Side-chain replacements in an antibody Fv against ribosomal protein uL22

The target was the bacterial large ribosomal subunit protein uL22: METVSKAIIKYVRISPRKARLVADMVRGMEVFTAVQILRNTNKKGARIVEKAILSAAANARNKESNLDVDNLIISKIFVDVGPTKVWKRFRAGTMGRVFRFRRHHAHLSVFLSKT

The starting Fv, with VH and VL each numbered sequentially, was: VH: QVQLVQSGAEVKKPGSSVKVSCKASGGSINNYGISWVRQAPGQGLEWMGWILPILDLENYAQKFQGRVIITADESSNTAYMELNSLKSEDTAVYYCAKMGPVVKFSDDDDDNDALDIWGQGTMVTVSS VL: DIVLTQTPLSLPVSLGDQASISCRSSQSVLDSDGDNSLHWYLQKPGQSPKLLIYKASNRYSGVPDRFSGSGSGTDFTLKISRVEAEDLGVYFCSQLDDDDEYTFGAGTKLELK

The predicted pose of the binder on its target:
Amino acid sequence: METVSKAIIKYVRISPRKARLVADMVRGMEVFTAVQILRNTNKKGARIVEKAILSAAANARNKESNLDVDNLIISKIFVDVGPTKVWKRFRAGTMGRVFRFRRHHAHLSVFLSKT
Amino acid sequence: QVQLVQSGAEVKKPGSSVKVSCKASGGSINNYGISWVRQAPGQGLEWMGWILPILDLENYAQKFQGRVIITADESSNTAYMELNSLKSEDTAVYYCAKMGPVVKFSDDDDDNDALDIWGQGTMVTVSS
Amino acid sequence: DIVLTQTPLSLPVSLGDQASISCRSSQSVLDSDGDNSLHWYLQKPGQSPKLLIYKASNRYSGVPDRFSGSGSGTDFTLKISRVEAEDLGVYFCSQLDDDDEYTFGAGTKLELK
């Protein structure tokens, strides 16, 4: 398979385990099929995975304007734990949901390939 | 390259609200965050909040919590900042600015939180 | 909250001079990757701010090599090796703190003597 594009979504606010469950549902599928499944899946992670796939498909179209992105294959999809800011020992508390988001980062990676 | 074009200048009365638009081109607004920063005449830069549209996530400066609402519309590729209960000290130029990418397309893409692309600014004048 | 202190607040120069602007953070801006989350902007009169330096020392695209940034942790410096007329304006440092709020320094005005 020839990889055409990828997308990495940073700062995903969902547990890596829950994100991986959704990623596993769509690995190896065509983009069209995967998006249809995700749109009918009532899980927070499904929306994020759907948006990641659509971002990678848009990237593929930018690279090859005549490419039928709906027929591309989700050849790789995985979740990693990403880096976080160094904590400052004299600061008290957190005031924003992004503070928690950055502390428990997950990165979702999606690769699209031609058959 | 991403470009940000803001709505035009506004004159408002105290107690009213303003909604400034920030239309992006050259890329999907879902790929990055949008920060809003204001500058009162002769003053420095004051951060108001940001939005990460792909994650449905917002954060607001404590000073503006409860008065500011930042939204994004994917279909129009536009971010909005609404400031309520306007006072004369809210007279300022309001900027939208792109945060570094939330979506990376290469392992080598820079991962930073700098405000790299700024809109032209929107003057909001609050006078009685 | 993190405070960014810029010095000097005003820096009169002659064209061709070297200029040096300081930004000090009340807390370290070093992240777990070893990157300093501190950035420099120039705002020319009547214009939007423009990014010059990100992550303390990286020049943004299109920024002349006469601009350089240095420092780590809490103490940061922006240097201009030979000031040109187009470099005049107000310089701001910024960072994103642990509460995910941006903080700006008060600015340093680079102006002709």

All structures and effects on binding described here came from computation and were not measured experimentally.

The first variant carried VH D111→R. In CDR-H3, the aspartate lay against target K10, formed a salt bridge with it and hydrogen-bonded to target Y11. The replacement was predicted to be a loss for binding, and the starting design remained the reference. No reliable pose emerged, but putting a positive charge beside a lysine plausibly turned attraction into repulsion.

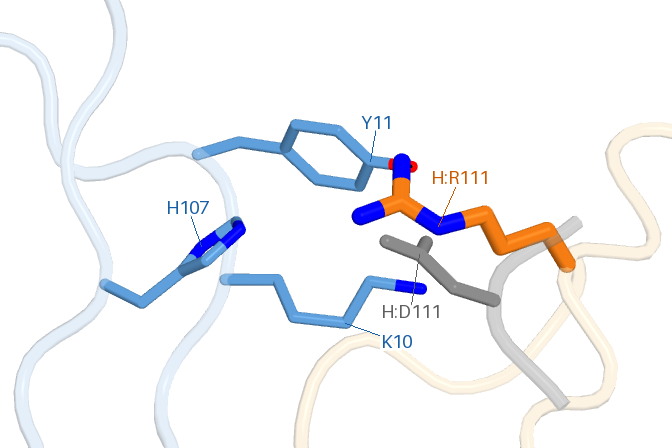
VH D111→R near target K10, Y11 and H107, with the old side chain gray, the new one orange and target residues blue. These views use one predicted model apiece and draw its polar contacts as dashes; the text counts only contacts that most of the models share.

VH F105→W changed a CDR-H3 ring that rested on target A7, S55 and N59. With this variant, binding was expected to increase, and it became the reference. In a shifted pose, tryptophan kept contact with target A7 and N59, reached A58 and N62, and hydrogen-bonded to S55 and, through its backbone, to N59. The larger indole, with its hydrogen-bond donor, probably suited this partly polar helical surface.

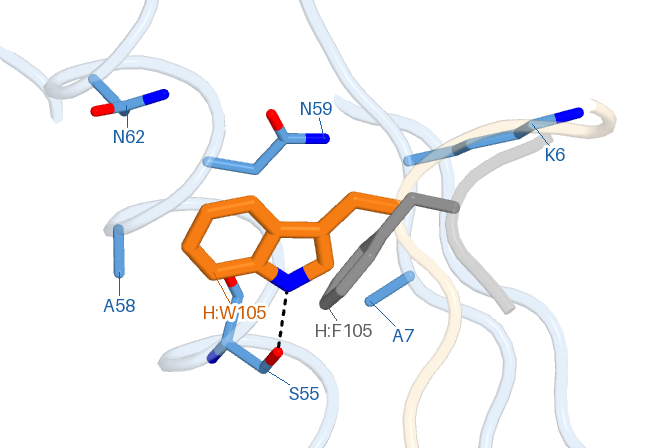
VH F105→W among target A7, S55, A58, N59 and N62.

VH N31→K replaced a CDR-H1 asparagine that only grazed target S55. The computed interface was far poorer than that of the reference. The variant could not be placed with confidence, and so light a contact did not explain the drop, although added positive charge may have been unwelcome on this basic target.

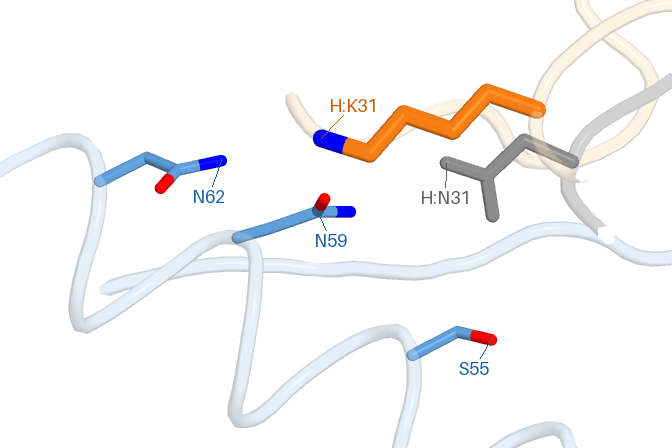
VH N31→K beside target S55, N59 and N62.

VH W105→D exchanged the tryptophan spanning target A7, S55, A58, N59 and N62 for a short acid. The prediction was a large loss for binding. No dependable pose was found, presumably because aspartate could not cover the surface that the indole had occupied.

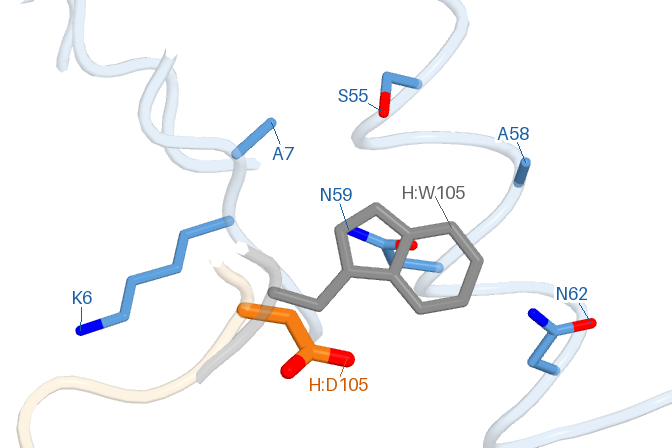
VH W105→D with target A7, S55, A58, N59 and N62.

In VH V103→Y + VL V29→Q, the CDR-H3 valine had leaned on target I9, while the CDR-L1 valine had brushed target K85. With these replacements, binding was expected to fall far below that of the reference. The complex was not confidently modelled. Tyrosine may have been too bulky beside target I9, but neither replacement was tested alone.

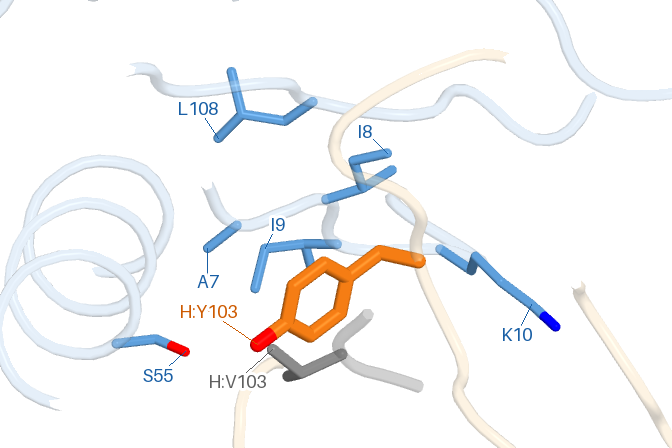
VH V103→Y, overlaid on the reference pose, near target I8, I9, K10 and S55.

The next variant combined VH L57→I + VH K104→R + VL D33→L. VH L57 lay against target R13, VH K104 touched target K10 and shared a backbone hydrogen bond with I8, and VL D33 contacted target P83. The modelled interface was less favorable than that of the reference. Without a trustworthy pose, the decline could not be traced to any one change.

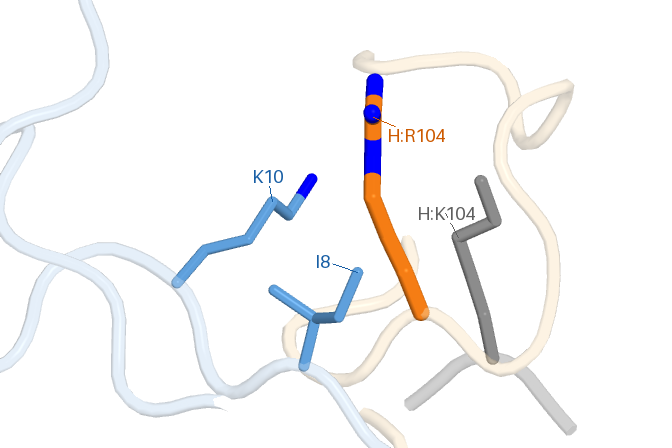
VH K104→R next to target I8 and K10.

VH D107→G + VL L30→I altered an aspartate salt-bridged to target K6 and a leucine whose backbone bonded to that of target V86. The pair amounted to a large predicted loss. Its binding geometry was uncertain. Glycine could not keep the salt bridge and may have loosened CDR-H3, although the isoleucine could also have contributed.

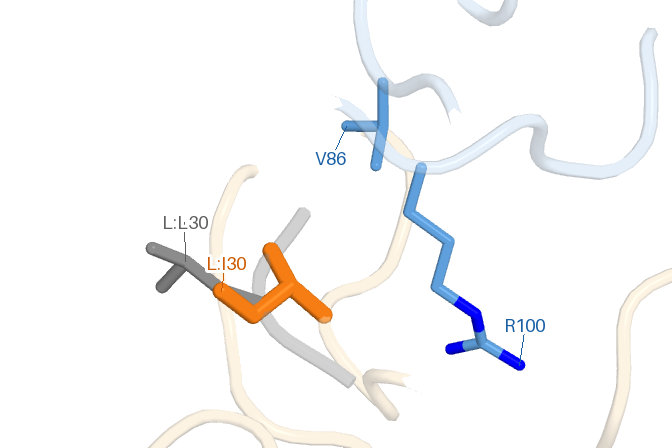
VL L30→I near target V86 and R100.

VH V103→N + VH W105→Y + VL D31→N involved the valine on target I9, the tryptophan on target A7 and the adjacent helix, and an aspartate skirting target P83 to V86. Once these were combined, binding was expected to decrease sharply. No reliable pose resulted. Reduced nonpolar surface in CDR-H3 was a possible cause, but the individual effects were not separable.

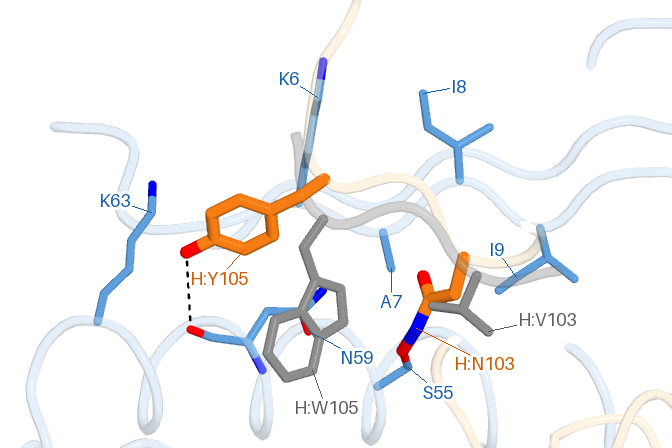
VH W105→Y + VH V103→N with target A7, I9, S55 and N59.

VH L57→Q + VL L30→V replaced the CDR-H2 leucine lying against target R13 and the CDR-L1 leucine paired with the backbone of target V86. The computed interface improved, and this variant became the reference. Glutamine stayed against target R13 and added hydrogen bonds to the backbone of Y11 and R13. Valine preserved the backbone pairing, while VH P53 lost its backbone bond to target K51. The glutamine amide, able to satisfy exposed backbone groups, offered a likely explanation, though it was not tested separately.

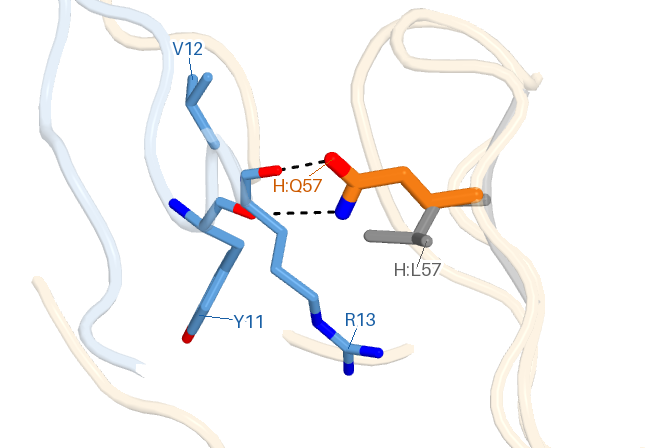
VH L57→Q alongside target Y11, V12 and R13.

VH N59→M changed a CDR-H2 residue in marginal contact with target R13. It was predicted to be a loss for binding. Methionine made no closer contact, and elsewhere VL Q27 left target W87 and VL V30 lost its backbone bond to target V86. These distant losses may have mattered, but their link to the replacement was unclear.

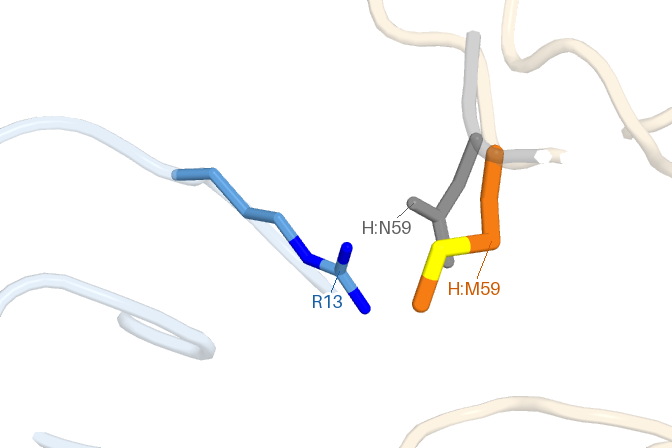
VH N59→M near target R13.

VL L96→F replaced a CDR-L3 leucine whose backbone hydrogen-bonded to target K85. Binding was expected to stay about level, and the reference was kept. Phenylalanine retained that bond and settled against target Y11, while VL D98 lost its packing against target K88. The gain and loss may have offset each other.

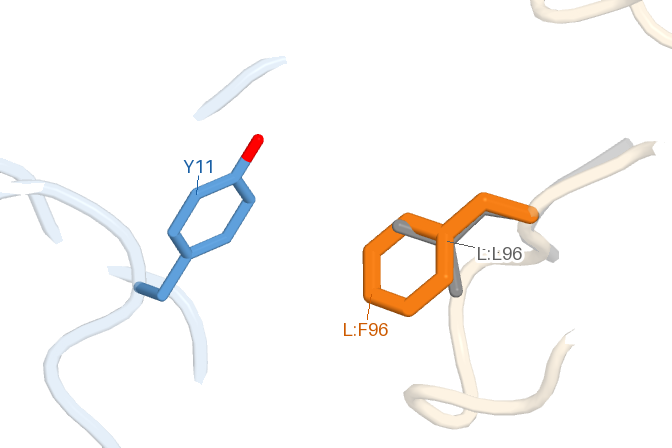
VL L96→F beside target Y11.

In VH N112→H + VL D100→E, the asparagine had lightly touched target K10 and Y11, and the CDR-L3 aspartate had formed a salt bridge with target R13 and a hydrogen bond with H105. The predicted interface surpassed that of the reference, and both replacements were carried forward. Glutamate kept those bonds, pressed against target H105 and bridged to R103, whereas histidine only grazed target K10. VH E58 gained a backbone bond to target R13, and VH I54 lost contact with target I9. The longer reach of the acid into a basic patch seemed the likelier cause, although the pair was not separated.

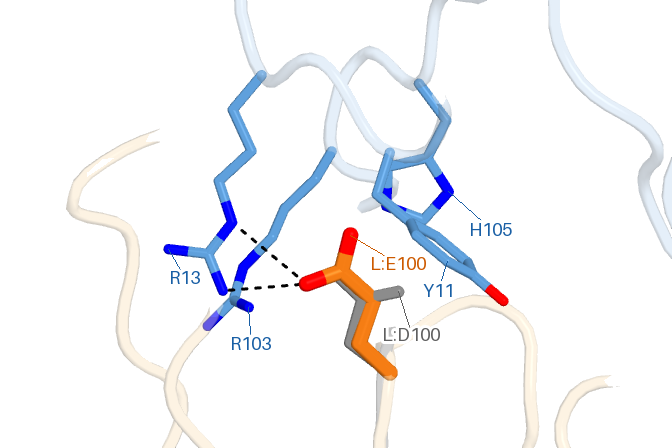
VL D100→E among target Y11, R13, R103 and H105.

VH P101→E + VL D33→W + VL D99→L came next. The proline backbone bonded to target K10, VL D33 rested on target P83, and VL D99 lay at the edge of target K88 and F101 to R103. The combination was a large predicted loss. Glutamate kept the backbone bond, tryptophan met target V81, G82, H105 and H107, and leucine reached target Y11. However, the pose moved, VH L55 left target V12, and VH Q57 lost its bonds to the target backbone. The new packing apparently came at the expense of CDR-H2.

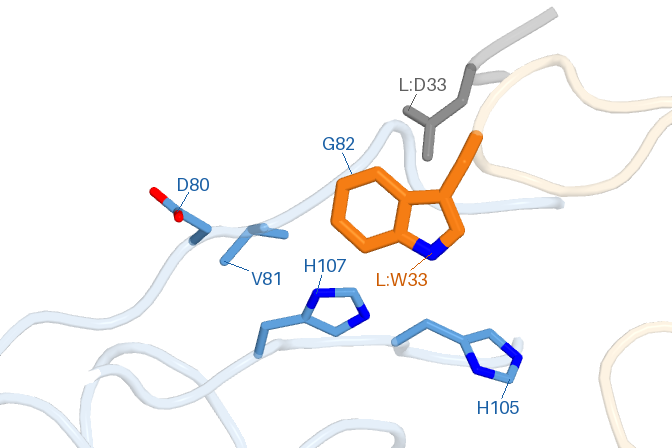
VL D33→W, with the reference overlaid on the variant pose, near target V81, G82, H105 and H107.

VH K104→L + VL D33→N + VL L96→F changed residues that, respectively, paired with the backbone of target I8, touched P83 and made a backbone bond to K85. With all three in place, binding was expected to increase, and the variant became the reference. Those contacts persisted, while leucine added packing against target K10 and phenylalanine against target Y11. VH W105 drew away from target A58 and N62, and VL S28 lost a backbone bond to target W87. Because VL L96→F alone had been neutral in an earlier background, the other replacements or the combination probably mattered, perhaps through removal of a positive charge beside target K10.

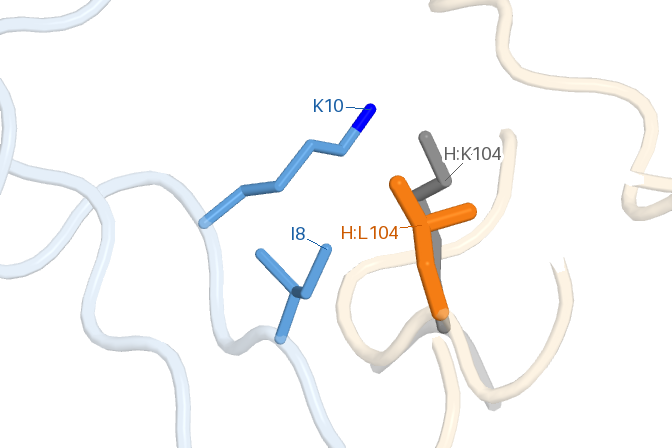
VH K104→L next to target I8 and K10.

VH V102→Y enlarged a CDR-H3 residue that paired with the backbone of target K10 and lay against Y11. The computed interface was far worse than that of the reference. Tyrosine kept these contacts and also leaned on target K10, while VH W105 regained target A58 and VL D99 bridged to target R103. Yet VH L104 lost target K10, and VL V30 lost its bond to target V86. The ring may have crowded its neighbors, though the contacts did not account for the size of the decline.

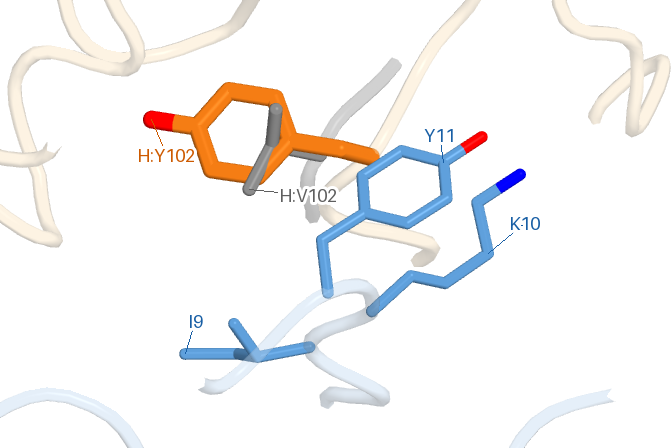
VH V102→Y with target I9, K10 and Y11.

VH D111→E + VL D97→L altered the aspartate packed against and salt-bridged to target K10, and another that lightly touched target K85 and K88. The prediction was a loss for binding. Glutamate kept the interactions with target K10 and leucine merely brushed K85, but the pose changed. VH W50, VH W105 and VL S32 gained contact with target Y11, A58 and P83, respectively. Meanwhile, VH L52 left target Y11, and VH I54 and VH P101 lost backbone bonds to target K51 and K10. Either the longer acid or the removal of a charge near target lysines could have disturbed the fit.

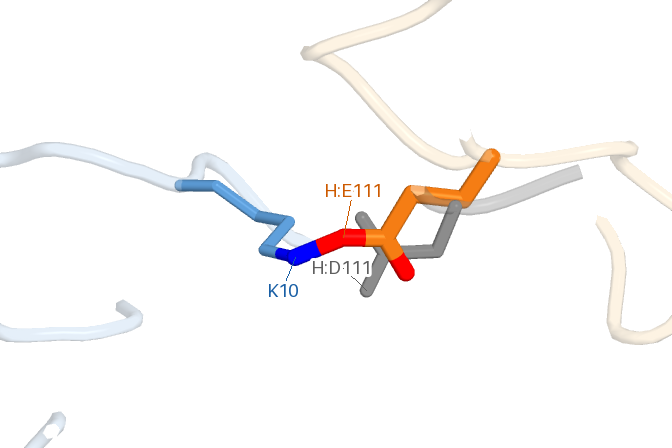
VH D111→E beside target K10.

The best design carried VH L57→Q + VH K104→L + VH F105→W + VH N112→H + VL L30→V + VL D33→N + VL L96→F + VL D100→E. Its interface was modelled with confidence, and it was predicted to bind far better than the starting Fv. Its sequence was: VH: QVQLVQSGAEVKKPGSSVKVSCKASGGSINNYGISWVRQAPGQGLEWMGWILPILDQENYAQKFQGRVIITADESSNTAYMELNSLKSEDTAVYYCAKMGPVVLWSDDDDDHDALDIWGQGTMVTVSS VL: DIVLTQTPLSLPVSLGDQASISCRSSQSVVDSNGDNSLHWYLQKPGQSPKLLIYKASNRYSGVPDRFSGSGSGTDFTLKISRVEAEDLGVYFCSQFDDDEEYTFGAGTKLELK

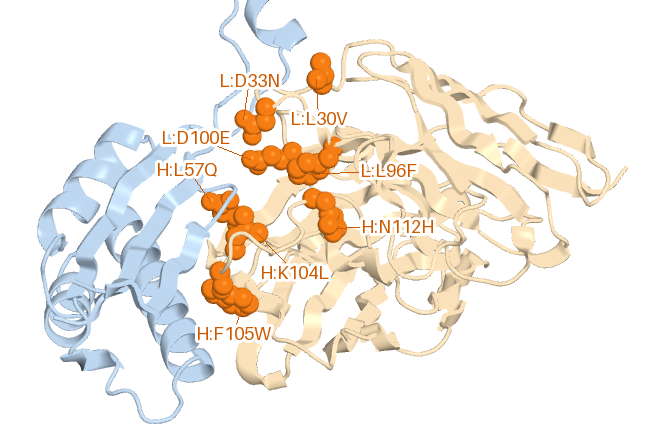
The final complex, with the target pale blue, the Fv pale orange and side chains differing from the start as orange spheres.

Overall, the predictions favored an Fv anchored by backbone hydrogen bonds, from VH P101, V102 and L104 to target I8 and K10, and from VL V30, S32 and F96 to target T84, K85 and V86. Nonpolar VH L52, I54 and L55 covered the surface around target I9 and Y11. The clearest side-chain preferences were tryptophan at VH 105 against the target helix, compact valine at VH 102, and aspartate at VH 111 facing target K10. Combined replacements also supported glutamine at VH 57 for the target backbone, glutamate at VL 100 for target R13 and H105, leucine at VH 104 and, more tentatively, valine at VH 103 and an acid at VH 107 for target K6. The predictions argued against positive charge at VH 31 or VH 111, a small acid at VH 105, a bulky ring at VH 102, and extra packing obtained at the cost of the CDR-H2 and CDR-H3 hydrogen bonds.